The target is the Na+-translocating membrane potential-generating system MpsC domain-containing protein from Pleurocapsales.

Target sequence, possibly a single domain of the protein: MNKKVIRTKEIENLLSQKIRDAYQDRLEHKLDKVSYKLFDHTLVVMLEGITTSPEKVLRNNDRIYLANQVREVIDNVMQSQIQEIIEEVFDIKVVDFLSDTTIDNNLTGAIAIFEFKPNSI

Starting nanobody (VHH), numbered sequentially rather than by an antibody scheme: QVQLVESGGGLVRTGGSLRLSCAASGSLSLIYSMKWYRQAPGLQREWIATILGEDNAYYASSVEGRFTGSRENEETVYLYLNNLEPEDTAVYYCEVLDVLKSQRYWGQGTQVTVSS

Backbone model:
């Protein structure tokens, strides 16, 4: 009789798909890659291919300050979306969420710190 | 239909040990987290443990060091209760979220009674 194996890969695929859908829905943008590592109370998420076409246009036309302002807004909006997705998929509370984007490497890195005690019942 | 069934409760003396189990059955789509709660008479239900995936178990401070969670497979978890005290007397429940259905399920509970 076969035991039912924990489907960790399916959970990882679900997380990736929900994050990709959030970028597509909010920004009409396709990420190149989503990757993550869970250790202890911490989830690290890496997003590759985050620079949007309007941002590239602004930078290519020497509107660097405006491009940076757009990036800041994008990161703030998407941070809340990614946090909600993590909480939904893992059924946990995120108590700290830190993220930053390196435009030169086309990369957003995020760190979510978990709390496993539910708020209230 | 989905069912969670807890078992393994009983009457033990202070300092004793029990193993609780929780088994899920039915048409679950995808679960990753299974949680343990307890409810003592006249009190609110209290979270005590989360079993996340295969190897990650996390505990409330009131039971850390005495209780150990483990997971056999996607649908079955255990909770080992050691060094039991009368304050641990409660009905113990398990809970899961089916992530794809966005549906939360609770078991009926298993009674643990710790006597002096």

All structures and binding outcomes here are computational predictions, and none comes from an assay.

The first variant carries L30I, in CDR1 of the binder, where the leucine lies against target residues R7, E10 and I11. This binder is predicted to bind more weakly than the starting design, which remains the baseline. The isoleucine keeps target I11 and reaches L14 but lets go of R7 and E10. Binder Y32 and E54 also lose target I6, and binder E74 loses its backbone hydrogen bond to target K4. Branching closer to the backbone probably changes how CDR1 sits against the target's N-terminal segment.

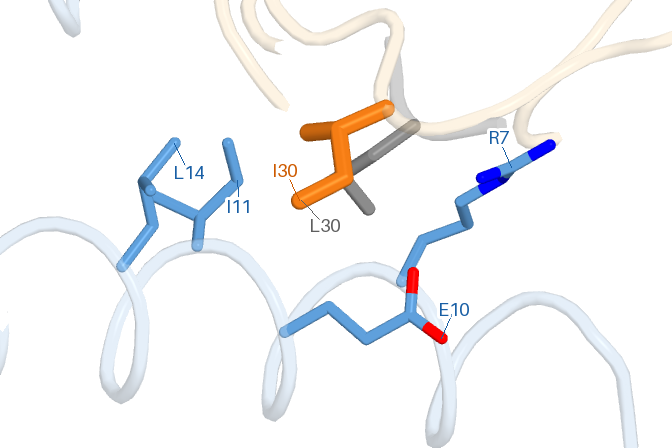
L30I with target R7, E10, I11 and L14, showing the old side chain in gray, the new one in orange and target residues in blue. Here and below, any dashes link polar atoms that lie close in one sampled model; the text follows the consensus of the predictions, so the two can differ.

S33I changes a CDR1 serine that only grazes target F90 and D91. For this mutation, the model expects binding to fall sharply, and the serine stays. The variant cannot be placed on the target with confidence, so its contacts are unknown. One plausible reading is that a bulky, branched hydrophobic group does not fit so close to the target backbone and the charged D91.

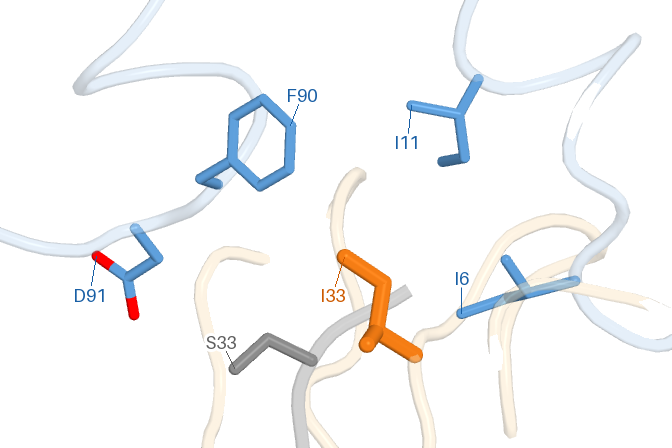
S33I with target residues I6, I11, F90 and D91.

V99K puts a lysine in CDR3, where the valine rests on L14 of a target helix. In silico, V99K should lower affinity greatly, and it is dropped. No reliable bound structure emerges to explain the loss. The likely problem is that a long, charged side chain is a poor partner for leucine and is costly to shield from water.

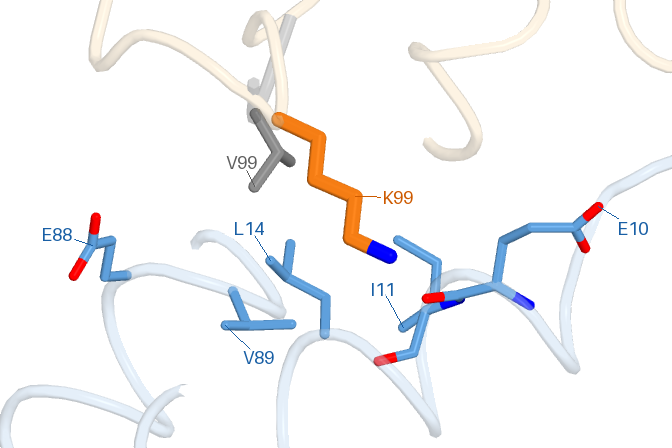
V99K laid onto the earlier design's pose, with target E10, I11, L14, E88 and V89.

Y58G removes a CDR2 tyrosine that hydrogen-bonds to the backbone of target D40 and lies against D40, H41 and F116. This binder is predicted to bind more strongly than the baseline, and Y58G is carried forward. The glycine hardly reaches target F116, but its neighbors gain ground. Binder N56 now contacts target D40 and takes over the hydrogen bond to its backbone, while binder L52 reaches target F114. Farther away, binder E74 loses its hold on target K4 and I6. The tyrosine, for all its contacts, may have kept the rest of CDR2 from settling onto the target.

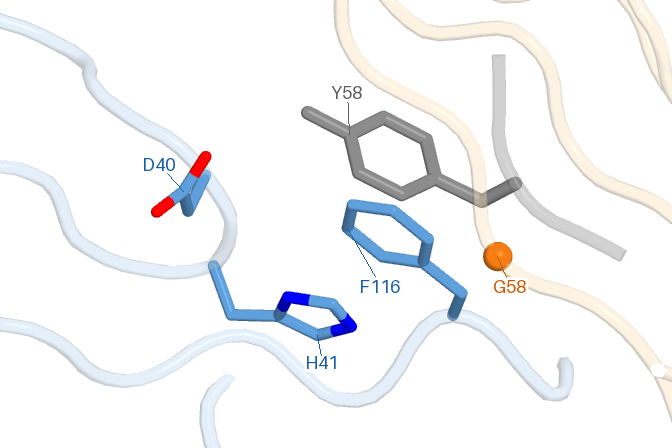
Y58G with target residues D40, H41 and F116.

A57R alters the adjacent CDR2 position, whose alanine just brushes target H41 and F116. For A57R, the model expects binding to hold, and the baseline keeps its alanine. The arginine makes only a glancing contact with target F116. It finds no salt-bridge partner, so its added length and charge seem to go unused.

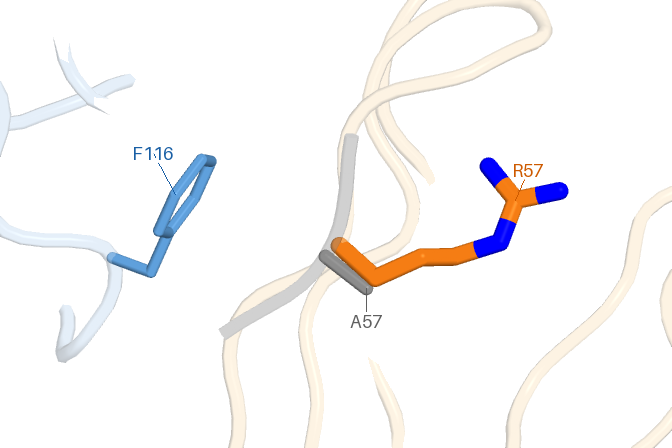
A57R with target residue F116.

N56H replaces the CDR2 asparagine that bonds to the backbone of target D40 and touches D40 and F116. In silico, N56H should raise affinity for the target, and it joins Y58G in the baseline. The histidine lies against L38 and F39 on a target strand. In the binder's framework, N73 and E75 pick up contact with target K4, and E74 regains its backbone hydrogen bond to that residue. The flat imidazole ring probably covers the hydrophobic strand residues better than a small amide can.

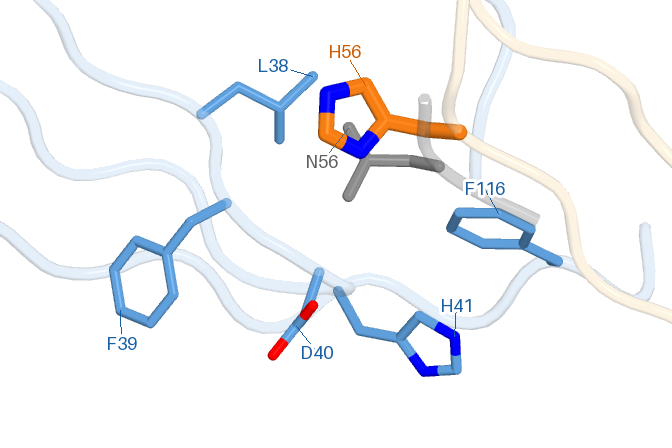
N56H with target residues L38, F39, D40, H41 and F116.

R104S takes away a CDR3 arginine that forms a salt bridge with target D91. The resulting binder is computed to bind more weakly than the baseline, so the arginine is retained. The serine has no lasting contact with the target, and binder Y32, E54 and N73 lose target T8, I6 and K4, respectively. Loss of the salt bridge is the simplest explanation. Because binder E95 also sits near target D91, the arginine may additionally offset repulsion between those acids.

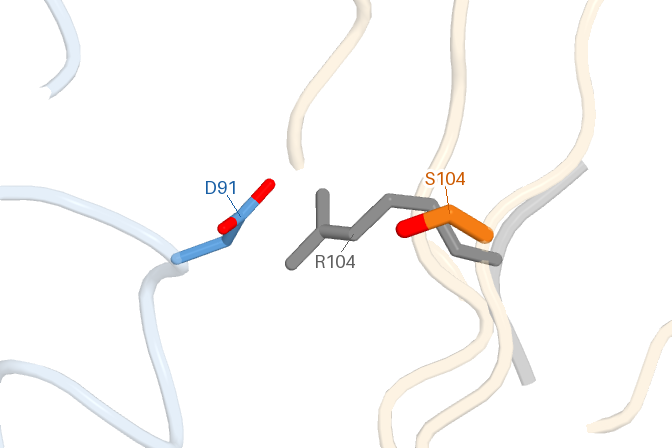
R104S with target residue D91.

S29T adds a methyl group to a CDR1 serine whose backbone hydrogen-bonds to target R7. The model expects binding to stay about level, and the mutation is not adopted. The threonine makes the same bond. Since that bond comes from the binder's main chain, a modest change of side chain probably matters little.

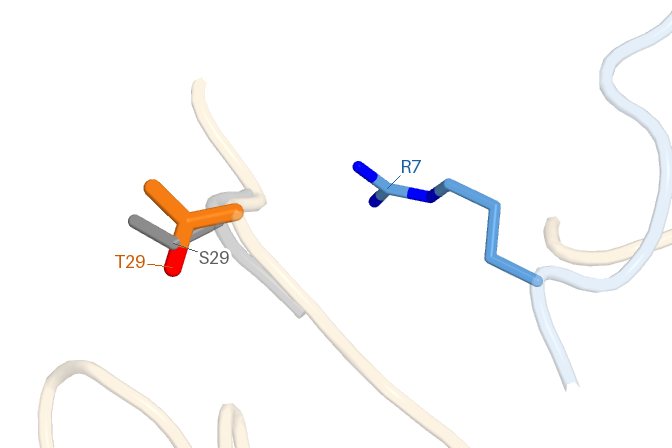
S29T with target residue R7.

A57V returns to the CDR2 alanine at the fringe of target H41 and F116. In silico, A57V should increase affinity, and the baseline becomes N56H+A57V+Y58G. The valine itself still only skims those residues, but binder L52 gains contact with target L38, and binder H56 with target F116. The benefit therefore looks indirect. Valine is β-branched and favors an extended backbone, so it may steady this stretch of CDR2 in a way that alanine and arginine do not.

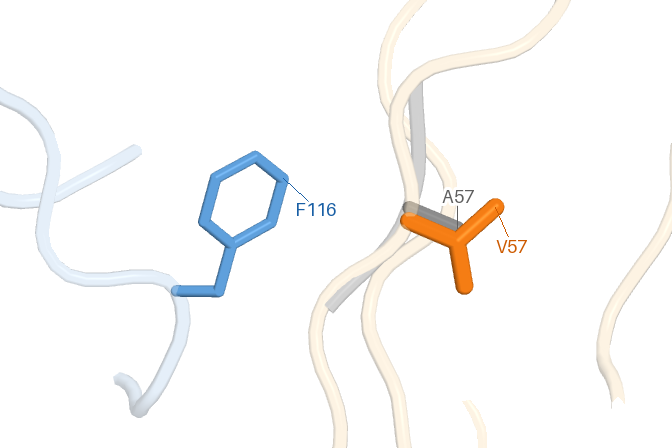
A57V with target residue F116.

S33N changes the CDR1 serine that, in the current baseline, hydrogen-bonds to the backbone of target F90. This binder is predicted to bind about as strongly as the baseline, which stays as it is. The asparagine bonds to the backbones of both F90 and D91 of the target, and binder Y32 gains a hydrogen bond to target T8. The added bonds may only repay the cost of stripping water from the polar groups involved.

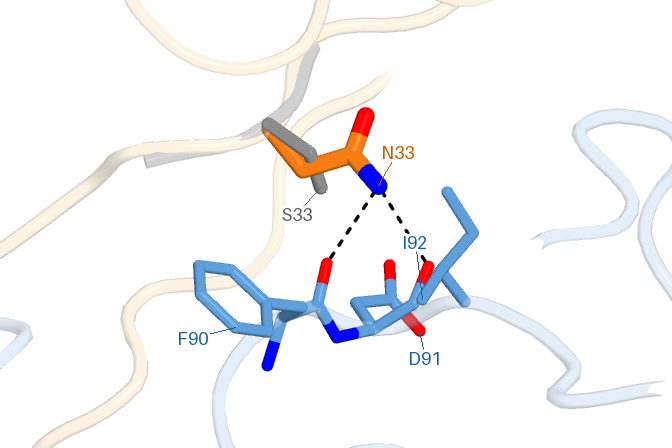
S33N with target residues F90, D91 and I92.

L30F puts an aromatic ring where the CDR1 leucine meets target R7, E10 and I11. For L30F, the model expects binding to fall, and the leucine is kept. The phenylalanine touches the same residues, but binder Y32 loses target T8, and binder E74 loses both its backbone bond to target K4 and its contact with I6. As with isoleucine, a different shape at this position appears to unsettle the neighboring contacts along the target's N-terminal segment.

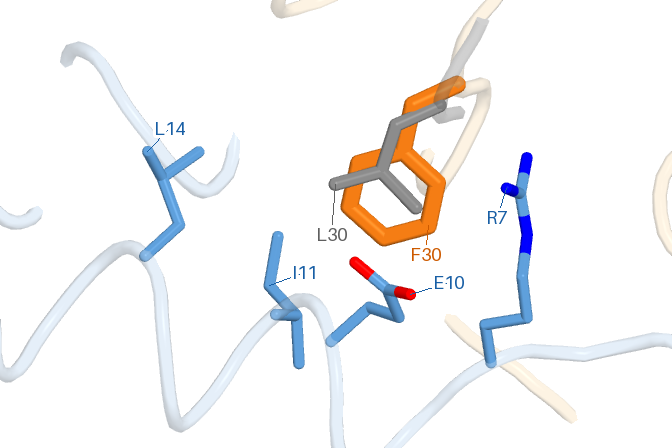
L30F with target residues R7, E10, I11 and L14.

S102K introduces a positive charge at a CDR3 serine that has no persistent contact with the target. In silico, S102K should not appreciably alter affinity, and it is left out. The lysine finds no stable partner either, which suggests that the position lies outside the interface. Binder V99 loses its contact with target L14 at no evident cost, so that contact alone may not account for the large effect of V99K.

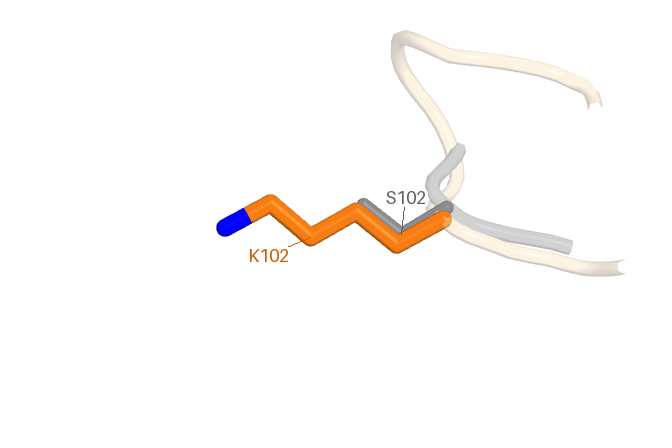
S102K, with no target residue near enough to be drawn.

S33A removes the CDR1 hydroxyl that bonds to the backbone of target F90. This binder is modelled as binding about as well as the baseline, and the serine remains. The alanine sits only lightly against target F90 and D91, while binder K35 loses target P118 and binder L52 loses target L38. Taken with S33N, this suggests that hydrogen bonding at position 33 is worth little on balance, whether it is added or removed.

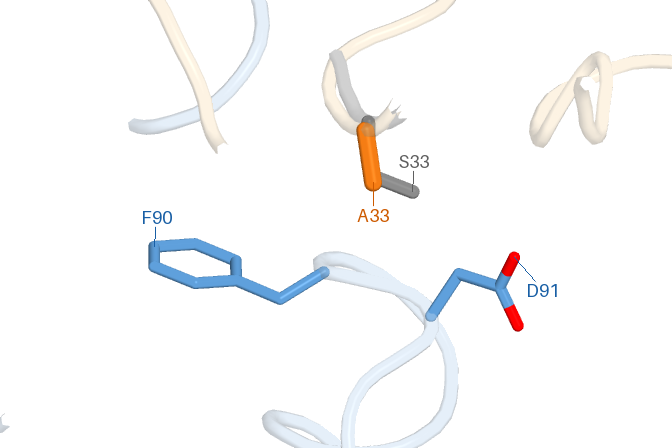
S33A with target residues F90 and D91.

L30V shortens the CDR1 leucine that spans target R7, E10 and I11. The model expects binding to weaken, and the baseline is unchanged. The valine reaches only target I11. Binder Y32 loses target T8, and target K4 loses its backbone bond to binder E74 and its contact with binder E75. Isoleucine, phenylalanine and valine are all hydrophobic and all fall short, so this site seems to depend on the particular length and shape of leucine.

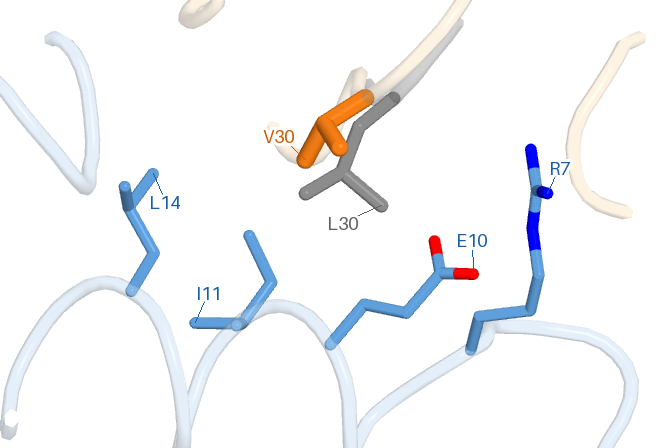
L30V with target residues R7, E10, I11 and L14.

G58V puts a side chain back on the CDR2 glycine, which is barely within reach of target F116. In silico, G58V should lower affinity by a wide margin, and the glycine stays. The valine contacts target H41 and I92, binder T50 also meets I92, and binder K35 presses against target D91. Meanwhile, binder K35 and Y37 lose target P118, and binder Y32 loses target T8. These scattered changes suggest that the nanobody shifts into a less favorable seat. Like the original tyrosine, valine probably fills space that CDR2 needs for its approach.

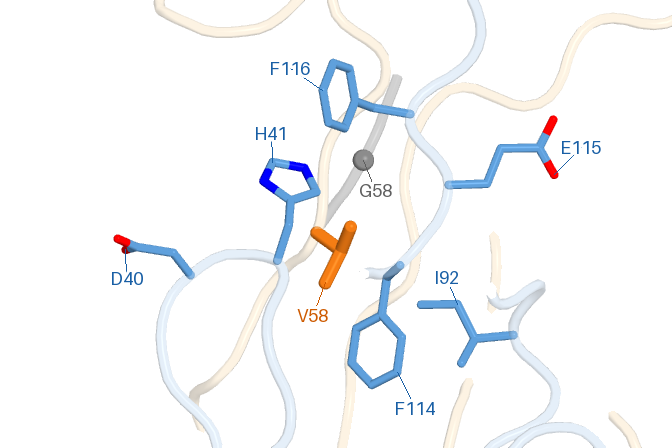
G58V with target residues D40, H41, I92, F114, E115 and F116.

H56V replaces the CDR2 histidine, which in the current baseline covers target L38, F39 and F116 and hydrogen-bonds to the backbone of D40. This binder is predicted to bind less strongly than the baseline, so the histidine is kept. The valine touches target D40 and F116, but it misses L38 and F39, and its side chain cannot form a hydrogen bond. Histidine's advantage likely lies in combining a broad ring with polar nitrogens.

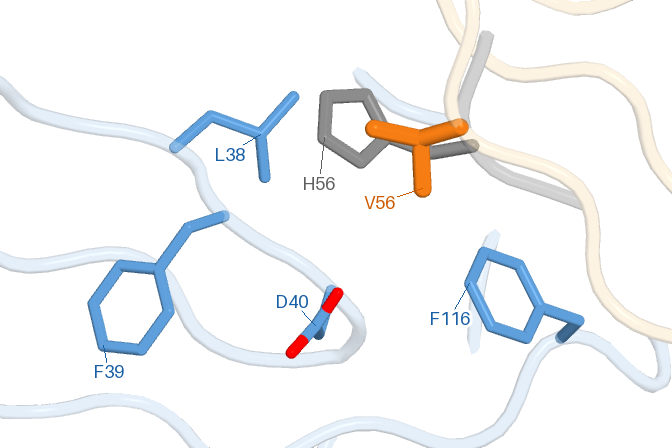
H56V with target residues L38, F39, D40 and F116.

S33H places a ring at the CDR1 serine that bonds to the backbone of target F90. For S33H, the model expects binding to fall, and the mutation is discarded. The histidine leans on target F90 and D91 without that bond, and binder K35 presses against D91. Binder Y37 loses target P118, binder H56 loses its bond to target D40, and binder V99 loses target V89. Limited room would explain the whole series, since alanine, serine and asparagine are accommodated while the bulkier histidine and isoleucine are not.

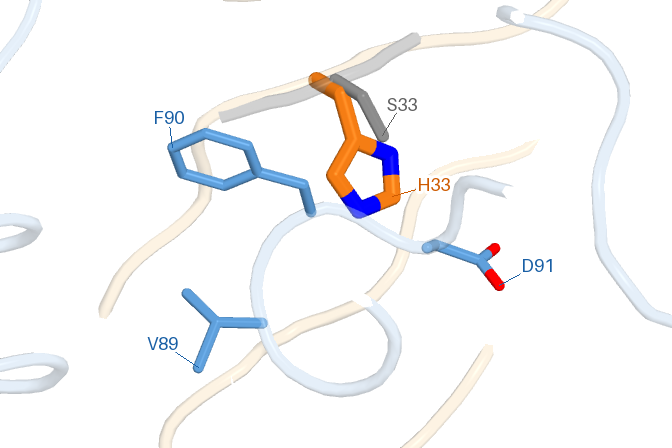
S33H with target residues V89, F90 and D91.

T50D brings an acid into CDR2, where the threonine rests on target F116 and hydrogen-bonds to its backbone. In silico, T50D should reduce affinity, and the threonine is retained. The aspartate still touches target F116 but loses the hydrogen bond. Binder K35 and Y37 also lose target P118, and binder W47 loses target K117. A carboxylate cannot donate a hydrogen bond as a hydroxyl can, and its charge is probably unwelcome beside a phenylalanine and near target D91.

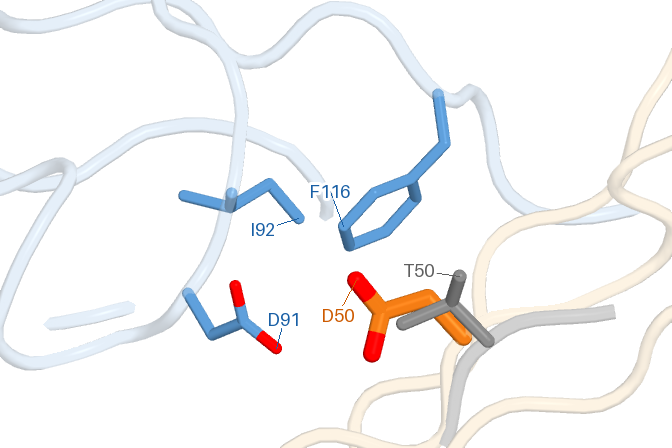
T50D with target residues D91, I92 and F116.

L97Y enlarges a CDR3 leucine that lies against target D91. This binder is expected to bind about as strongly as the baseline, and the mutation is not taken up. The tyrosine contacts the same residue and gains no other partner. The position apparently has room for a ring but nothing more for it to engage.

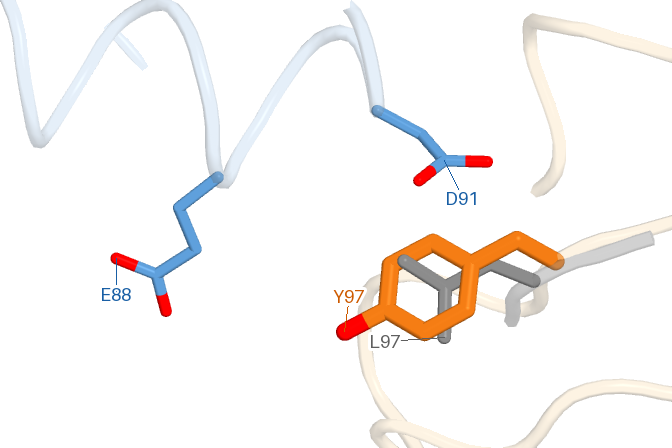
L97Y with target residues E88 and D91.

The best design overall is N56H+A57V+Y58G, whose mutations lie side by side in CDR2. It is predicted to bind far more strongly than the starting nanobody, and its interface is modelled with confidence.

Final sequence: QVQLVESGGGLVRTGGSLRLSCAASGSLSLIYSMKWYRQAPGLQREWIATILGEDHVGYASSVEGRFTGSRENEETVYLYLNNLEPEDTAVYYCEVLDVLKSQRYWGQGTQVTVSS

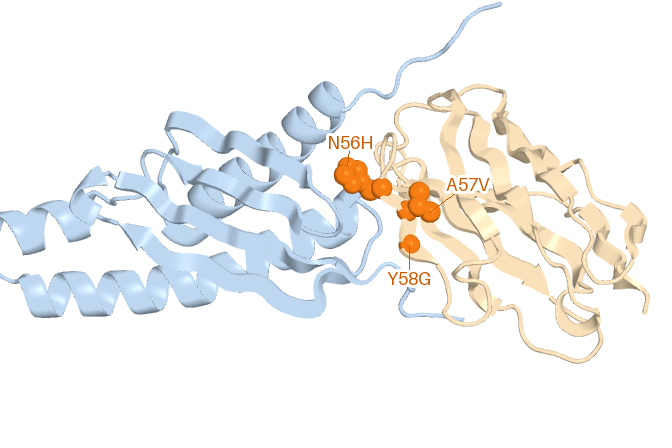
The whole final complex, with the target in pale blue, the binder in pale orange and the side chains that differ from the start as orange spheres.

The predictions favor a binder whose CDR2 fits closely against the hydrophobic surface formed by target L38, F39, F114 and F116. On the binder, that means histidine at 56, offering a ring and a hydrogen bond to the backbone of target D40, valine at 57, apparently as support, and glycine at 58 to leave room. Threonine is preferred to aspartate at binder position 50, where it bonds to the backbone of target F116. Binder L52 adds hydrophobic contact, and framework Y37 and W47 meet target P118, though no variant tests these residues.

Along the target's N-terminal loop and helix, the predictions favor leucine at binder position 30 and valine over lysine at 99, with the untested binder Y32 and E74 also making contact there. Around target D91 they favor positive charge, supplied by binder R104 alongside K35, and a small residue at binder position 33. Binder positions 29, 97 and 102 each tolerate the one substitution tried, without gain.

The binder changes to avoid are bulk at 33 or 58, a differently shaped hydrophobic residue at 30, valine at 56, an acid at 50, lysine at 99 and loss of the arginine at 104. Across these variants, the predictions tend to favor a side chain that lets its neighbors sit well, even when it makes few contacts of its own.